Substitutions in a minibinder against bacteriophage lambda head decoration protein D

The target was bacteriophage lambda head decoration protein D, from Aquificae.

Target sequence: MGVNGKIGEITVKEVQVVADVEHKPVIVTKNLLTGQGVLEAGSIIGKDLSTGDLVFYDPTAVDSTTGNPTQEPIGVLANLVDTDRQTLANVIVHGVVLKNALKVKAGTIDPTVLDALEAKTIWTI

Starting binder sequence: SFDIEDLLQEGKDYAIEDRGASEKLAEEIIDLIADAIYNLYDDGYTEDELRKIMRKQINFLVNLFLQ

Structure prediction before any mutation:
């Protein structure tokens, strides 16, 4: 039992964790750009700002002239999709996801990426 | 070889018995992943490869729904 040692005499759980309640994320169907191979659950989905295409998010993608990002995160893939076989994907647009399950096409998932997800109502734990 | 429907049932059992999903949630999880698993099966993935992929996806979805 993971008791809070300082107040273990009153019992070990001061806050009733609502973990028993099934949390229902908001998942919507979106069309991904074809030809991106097999994308795993947890892949961050981005929007290419020039084309509007939905892609496997690459936080390193920048305009070489301005240095500005060329993609904006919009969601997290809920289940594996072979983008060569299907265009529709289930994308989490609201909810809480495991940080260590997140994936990007290139680079790393740093605080800037996590902040962008939070701005879209996707929190990580 | 193997029966893919039995593998999907194995995944449902894993979600319930190992991950604590209700039967209803486990059914919803399998419904979300089944088409992708069938597509990989058609691409020639082995039973062991599919089992690993399926469990990874089940773990993700259980955490998503029951956190």
């Amino acid at each position: 039992m993971g008791v809070n040692g300082k107040i273990g005499e009153i019992t070990v759980k001061e806050v009733q964790v609502v973990a028993d309640v099934e949390h229902k994320p908001v998942i919507v169907t979106k069309n991904l750009l074809t030809g991106q191979g097999v994308l795993e659950a947890g892949s961050i989905i981005g929007k290419d700002l020039s084309t509007g295409d939905l892609v496997f998010y690459d936080p390193t993608a920048v305009d070489s002239t301005t240095g500005n990002p060329t993609q904006e995160p919009i969601g997290v893939l809920a289940n594996l999709v072979d983008t060569d076989r299907q265009t529709l994907a289930n994308v989490i647009v609201h909810g809480v996801v495991l940080k260590n399950a997140l994936k990007v096409k290139a680079g790393t998932i740093d605080p800037t990426v996590l902040d962008a997800l939070e701005a879209k109502t996707i929190w990580t734990i | 070889s193997f029966d893919i429907e039995d593998l999907l049932q194995e995944g449902k059992d894993y979600a319930i018995e190992d991950r604590g999903a209700s039967e209803k949630l486990a059914e919803e999880i399998i419904d979300l992943i089944a088409d992708a698993i069938y597509n990989l099966y058609d691409d020639g993935y082995t039973e062991d490869e599919l089992r690993k992929i399926m469990r990874k996806q089940i773990n993700f979805l259980v955490n998503l729904f029951l956190q």

All structures and binding outcomes described here were computational predictions, not measurements.

The predicted effect of p.Asp35Asn/p.Phe65Tyr was to leave target engagement comparable to that of the starting binder, which served as the first reference. That binder could not be placed reliably on the target. In the mutant, Asn35 hydrogen-bonded to target Gln86, while Tyr65 lay against target Pro25 and Ile27 and made a main-chain hydrogen bond with target His23. These contacts brought no clear advantage, and neither substitution was kept.

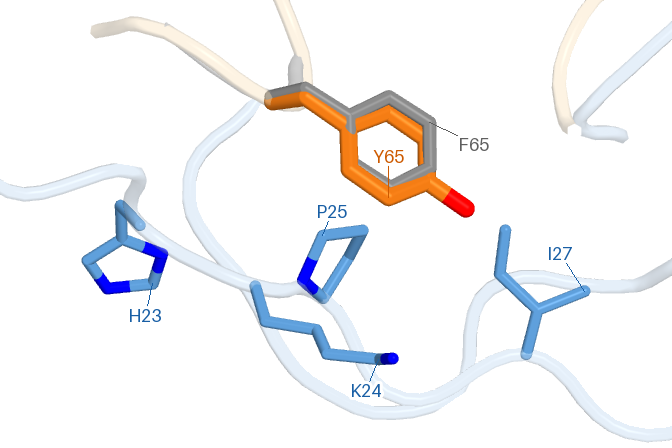
Binder p.Phe65Tyr with target His23, Pro25 and Ile27, showing the old side chain in gray, the new in orange and target residues in blue. Only one of the repeated predictions is pictured each time, with dashes for its possible hydrogen bonds; the description keeps to bonds found in a majority of the models.

Upon p.Leu32Met/p.Asn39Ser/p.Asp43Lys, the complex was predicted to form more readily. Along binder helix 2, Met32 contacted target Asn79 and Asn90, Ser39 hydrogen-bonded to target Asp82, and Lys43 formed salt bridges with target Asp82 and Asp84. Reversing a negative charge opposite this acidic loop plausibly helped, although no substitution was tested alone. This mutant became the reference.

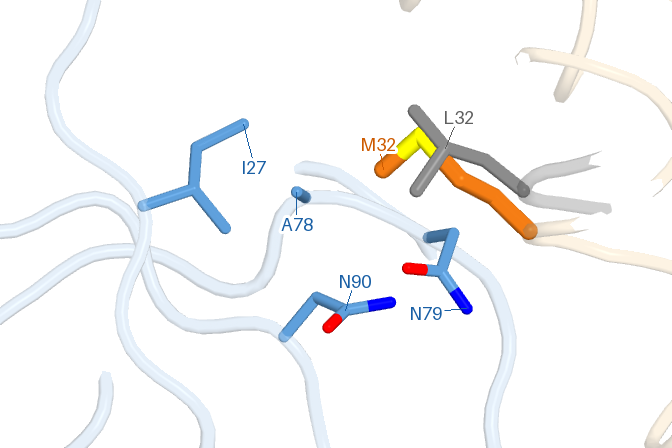
Binder p.Leu32Met with target Ala78, Asn79 and Asn90.

Under p.Ala36Ile, predicted affinity moved downward. Both side chains touched target Leu80, but this helix 2 position lost its backbone hydrogen bond to target Gln86, and binder Ser39 lost its hold on target Asp82. The larger, branched residue may have displaced the helix, and new contacts from binder Gln57 apparently did not compensate. Ala36 was retained.

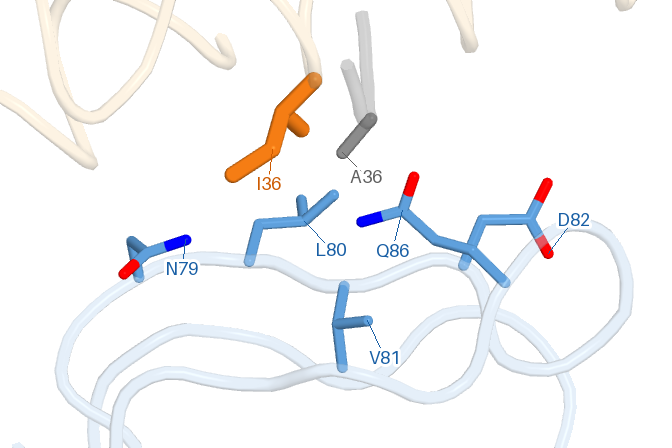
Binder p.Ala36Ile with target Leu80, Asp82 and Gln86.

After p.Met32Gln/p.Asn63Trp, the binder showed a large loss in computed affinity and had no dependable bound structure. In the reference, Met32 had rested against target Asn79 and Asn90, and Asn63, in helix 3, against target Leu98. Added polarity at the first site or a bulky indole at the second could have been responsible. Both were discarded.

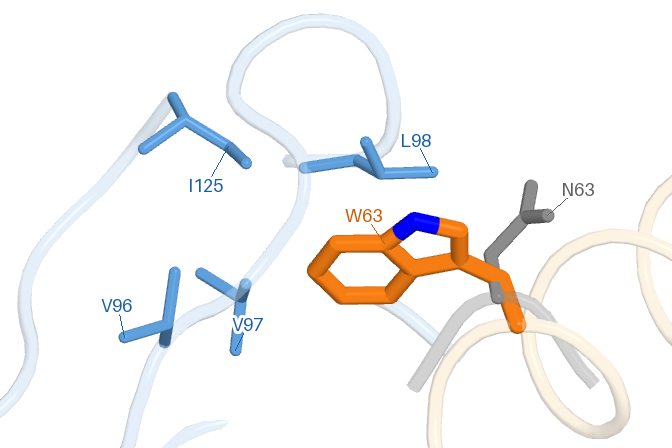
Binder p.Asn63Trp with target Val96, Leu98 and Ile125.

When p.Ser39Asp/p.Phe60Ser was introduced, the predicted verdict for binding was severe impairment, and the reference stood. Binder Phe60, in helix 3, had filled a largely nonpolar pocket formed by target Ala41, Gly42, Ala78, Ile92 and Ala101. Serine would leave this mostly empty, while binder Asp39 would face the like charge of target Asp82. Both explanations remained inferences, as the mutant's position was uncertain.

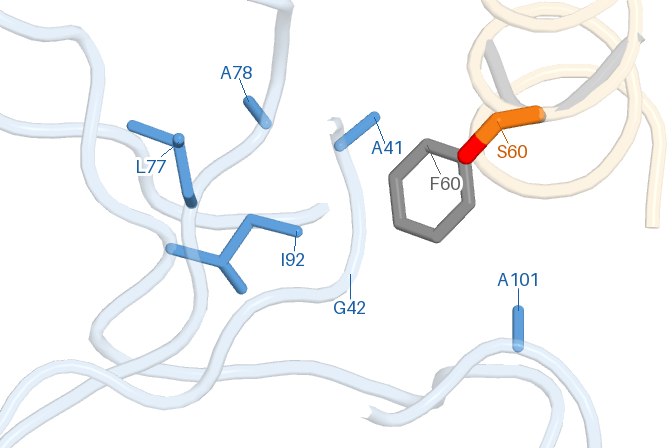
Binder p.Phe60Ser, overlaid on the earlier pose, with target Ala41, Ala78 and Ile92.

The status of p.Lys12Ile/p.Asp35Asn was one of improved predicted affinity, and both substitutions entered the reference. Binder position 12, in helix 1, had no persistent target contact with either side chain, and position 35 only grazed target Gln86 before and after. The contacts did not explain the gain.

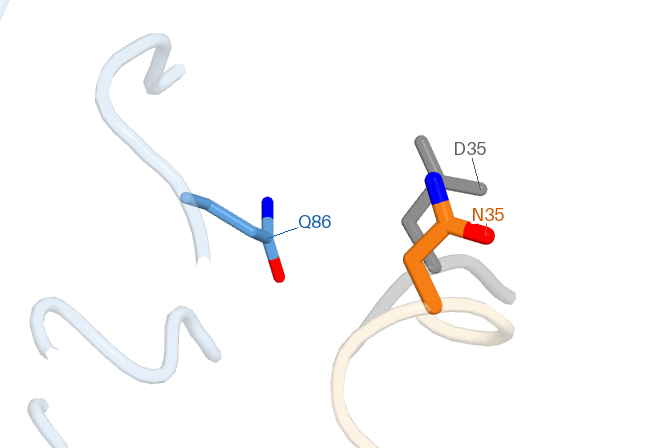
Binder p.Asp35Asn with target Gln86.

The effect of p.Phe60Asn/p.Leu64Phe/p.Phe65Ile on modelled target engagement was a sharp reduction, with no well-defined complex. Beyond the pocket occupied by binder Phe60, Leu64 had contacted target Pro25 and Ile92, and binder Phe65 had covered target Pro25 and Ile27. Adding a polar amide and reshaping two neighbours probably disrupted this hydrophobic face of helix 3. None of the three was kept.

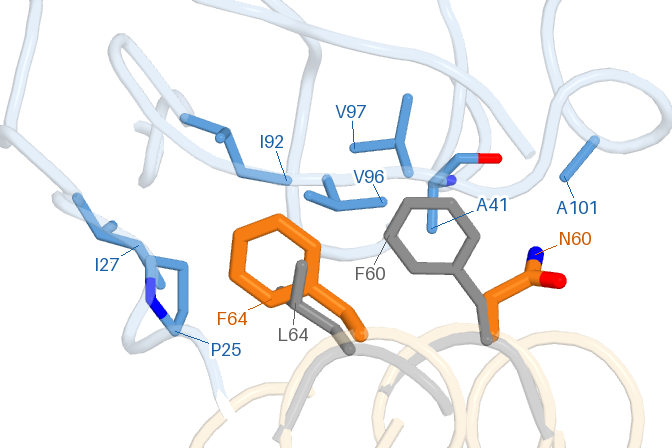
Binder p.Phe60Asn/p.Leu64Phe, overlaid on the earlier pose, with target Pro25, Ala41 and Ile92.

Upon p.Ala36Arg/p.Gln67His, the complex was expected to form far less readily, and the mutant was dropped. Binder Ala36 had sat against target Leu80 and Val81, where arginine may not have fitted. The binder's terminal Gln67 had hydrogen-bonded to the backbone of target Val96, a bond histidine might not reproduce. No reliable placement emerged to distinguish these possibilities.

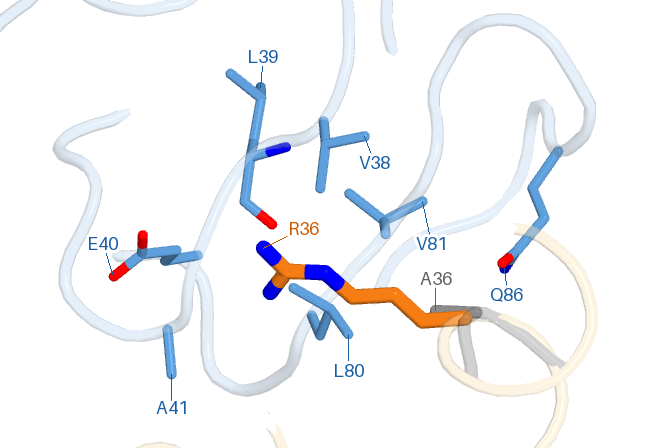
Binder p.Ala36Arg, overlaid on the earlier pose, with target Leu80, Val81 and Gln86.

Under p.Leu61Tyr/p.Gln67Asn, computed affinity moved steeply downward and the binding mode became uncertain. Binder Leu61 had packed against target Ala78, possibly leaving too little room for tyrosine, and the shorter Asn67 may have failed to reach target Val96. The reference was unchanged.

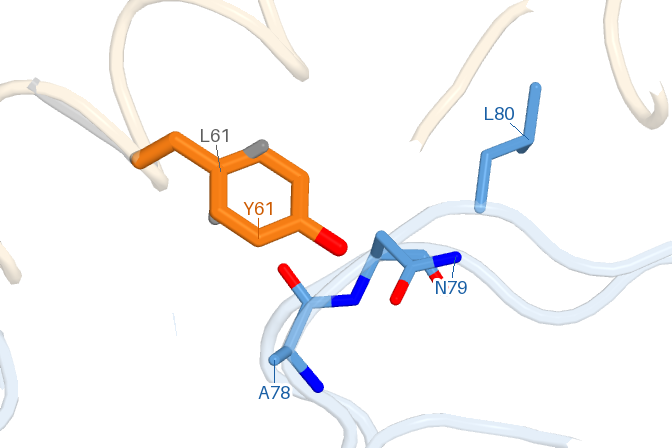
Binder p.Leu61Tyr, overlaid on the earlier pose, with target Ala78, Asn79 and Leu80.

After p.Asn59Asp, the binder showed approximate parity with the reference in predicted affinity. Although adjacent to binder Phe60, this position made no lasting target contact as either residue, which probably explained its tolerance of a new charge. The substitution was not carried forward.

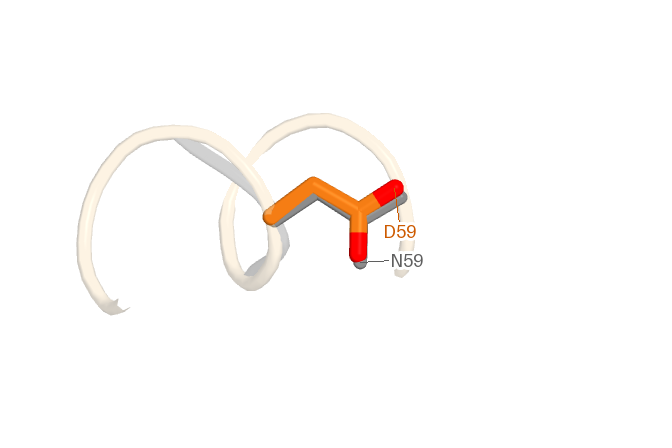
Binder p.Asn59Asp, with no target residue near enough to be drawn.

When p.Met32Leu/p.Ser39Asn restored two starting residues, the computed verdict for binding was marked impairment. Binder Leu32 kept the backbone hydrogen bond to target Asn79 and the contact with Asn90, but no longer packed against Asn79. Binder Asn39 hydrogen-bonded to target Gln86 instead of Asp82. Other losses included the salt bridge from binder Lys43 to target Asp84, although binder Leu40 and Phe60 gained nonpolar contacts. Flexible methionine, compact serine or both seemed to suit this surface better, and both stayed.

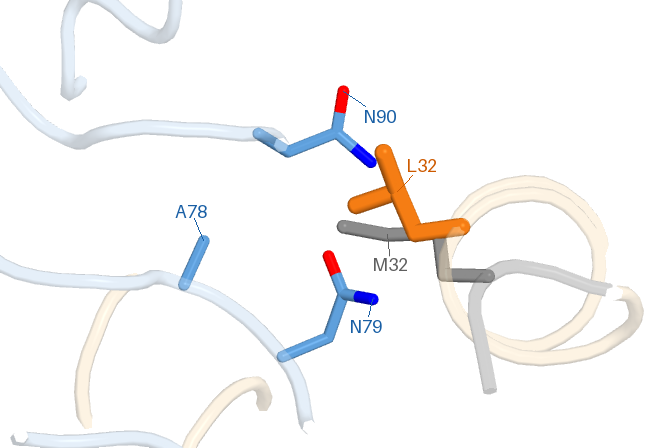
Binder p.Met32Leu with target Ala78, Asn79 and Asn90.

The status of p.Ile33Thr/p.Phe60His/p.Phe65Tyr was one of greatly diminished predicted affinity, without a credible docked arrangement. Binder Ile33 had only brushed target Asn79 and Leu80, whereas both phenylalanines had covered nonpolar target surface. Each substitution added polarity, and histidine in the pocket was a plausible but unproven cause. The mutant was set aside.

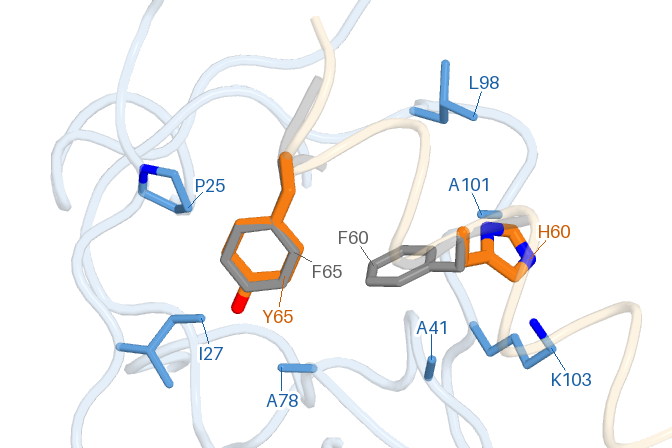
Binder p.Phe60His/p.Phe65Tyr, overlaid on the earlier pose, with target Pro25, Ile27, Ala41 and Ala78.

The effect of p.Met32Ser/p.Gln57Tyr was a large reduction in predicted target engagement, and neither was adopted. Binder Gln57, in helix 3, had hydrogen-bonded to the backbone of target Ala41 and Leu80. Tyrosine was unlikely to mimic that amide, and serine offered less packing surface than methionine, though the mutant complex was too uncertain to confirm either idea.

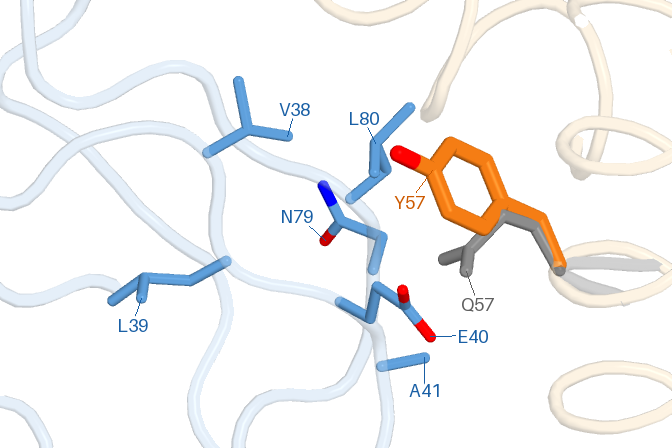
Binder p.Gln57Tyr, overlaid on the earlier pose, with target Ala41, Asn79 and Leu80.

Upon p.Ala36Gly, the complex was predicted to form far more readily, and this mutant became the reference. Alanine had pressed against target Leu80 and Val81, whereas glycine scarcely reached Leu80. Binder Leu40 now met target Leu80, and binder Phe60 reached target Val97. Removing the methyl group may have let the helices settle more snugly, consistent with the loss on enlarging this residue. The gain came despite some lost packing by binder Met32 and Ser39, a broken salt bridge to target Asp84, and binder Lys56 approaching target Lys103.

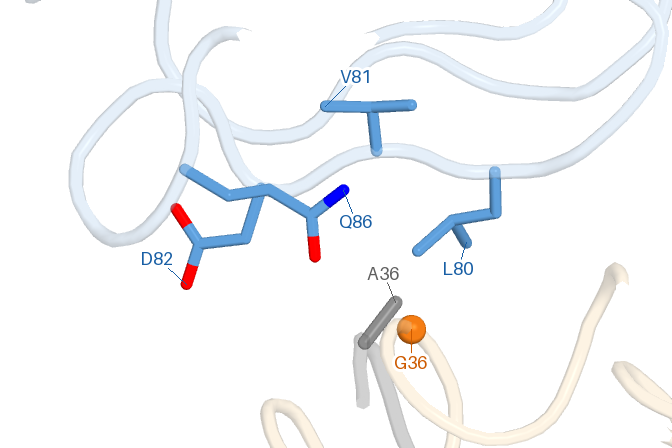
Binder p.Ala36Gly with target Leu80, Val81 and Gln86.

Under p.Gln57Arg/p.Phe60Met/p.Leu64Ile, modelled affinity fell sharply, no trustworthy complex emerged, and the reference was retained. Arginine may have broken the hydrogen bond from binder position 57 to the backbone of target Leu80. Binder Met60 and Ile64 remained hydrophobic but lacked the ring and branching pattern, respectively, that had fitted around target Ile92, so shape may also have mattered.

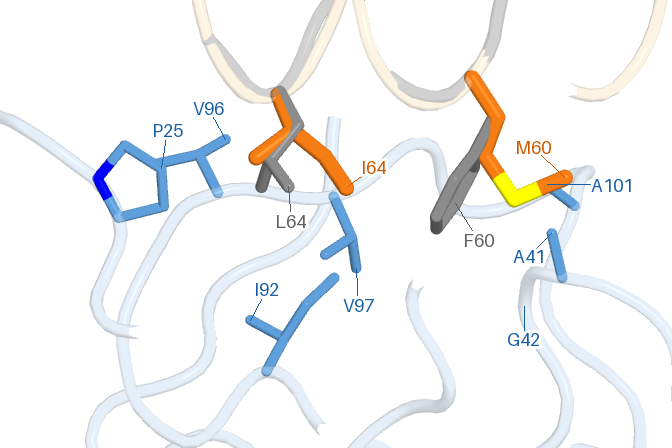
Binder p.Phe60Met/p.Leu64Ile, overlaid on the earlier pose, with target Pro25, Ile92 and Val97.

After p.Met32Leu/p.Gly36Trp/p.Phe60Asn, the binder showed a large predicted loss in affinity and could not be positioned with confidence. Tryptophan probably crowded target Leu80, asparagine was unlikely to fill the nonpolar pocket, and leucine may have altered packing at target Asn90. Their contributions could not be separated, and none was kept.

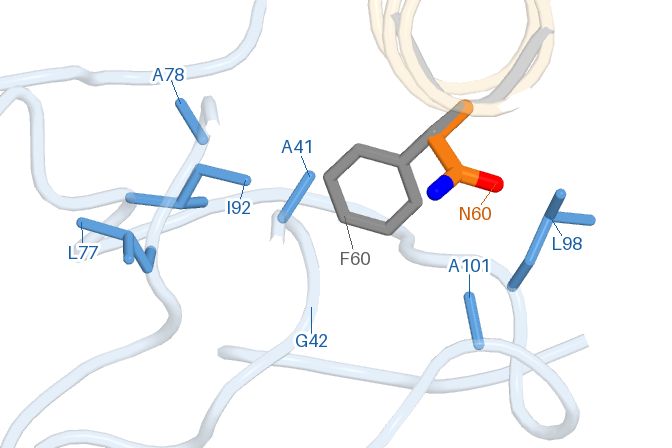
Binder p.Phe60Asn, overlaid on the earlier pose, with target Ala41, Ala78 and Ile92.

The best design overall carried p.Lys12Ile/p.Leu32Met/p.Asp35Asn/p.Ala36Gly/p.Asn39Ser/p.Asp43Lys. It was predicted to bind far better than the starting binder, through a confidently modelled interface.

Final binder sequence: SFDIEDLLQEGIDYAIEDRGASEKLAEEIIDMIANGIYSLYDKGYTEDELRKIMRKQINFLVNLFLQ

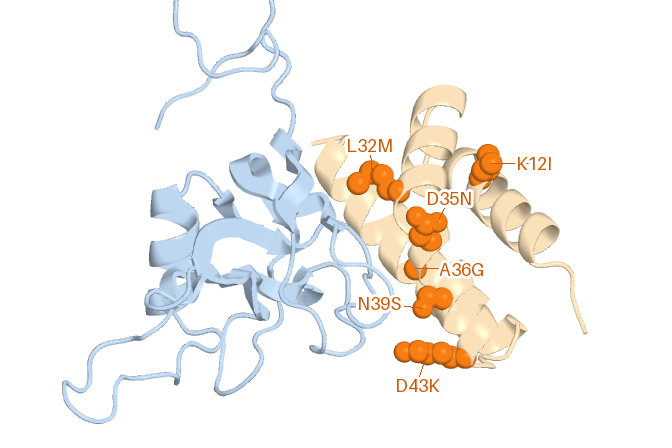
The whole final complex, with the target pale blue, the binder pale orange and side chains differing from the start as orange spheres.

Taken together, the predictions favored a hydrophobic face on binder helix 3: Phe60 in the pocket around target Ala41, Ala78 and Ile92, Leu61 against target Ala78, and Leu64 and Phe65 over target Pro25. Binder Gln57 added a hydrogen bond to the target backbone. On helix 2, they favored glycine at position 36 opposite target Leu80, flanked by nonpolar Met32 and Leu40. They also favored polar partners for the charged target loop, with binder Ser39 and Lys43 at target Asp82 and binder Asp42 at target Arg85. The clearest feature to avoid was bulk at binder position 36. The predictions also disfavored replacing binder Met32, Ser39, Gln57, Phe60 or Leu64, although that evidence came only from mutants with several substitutions.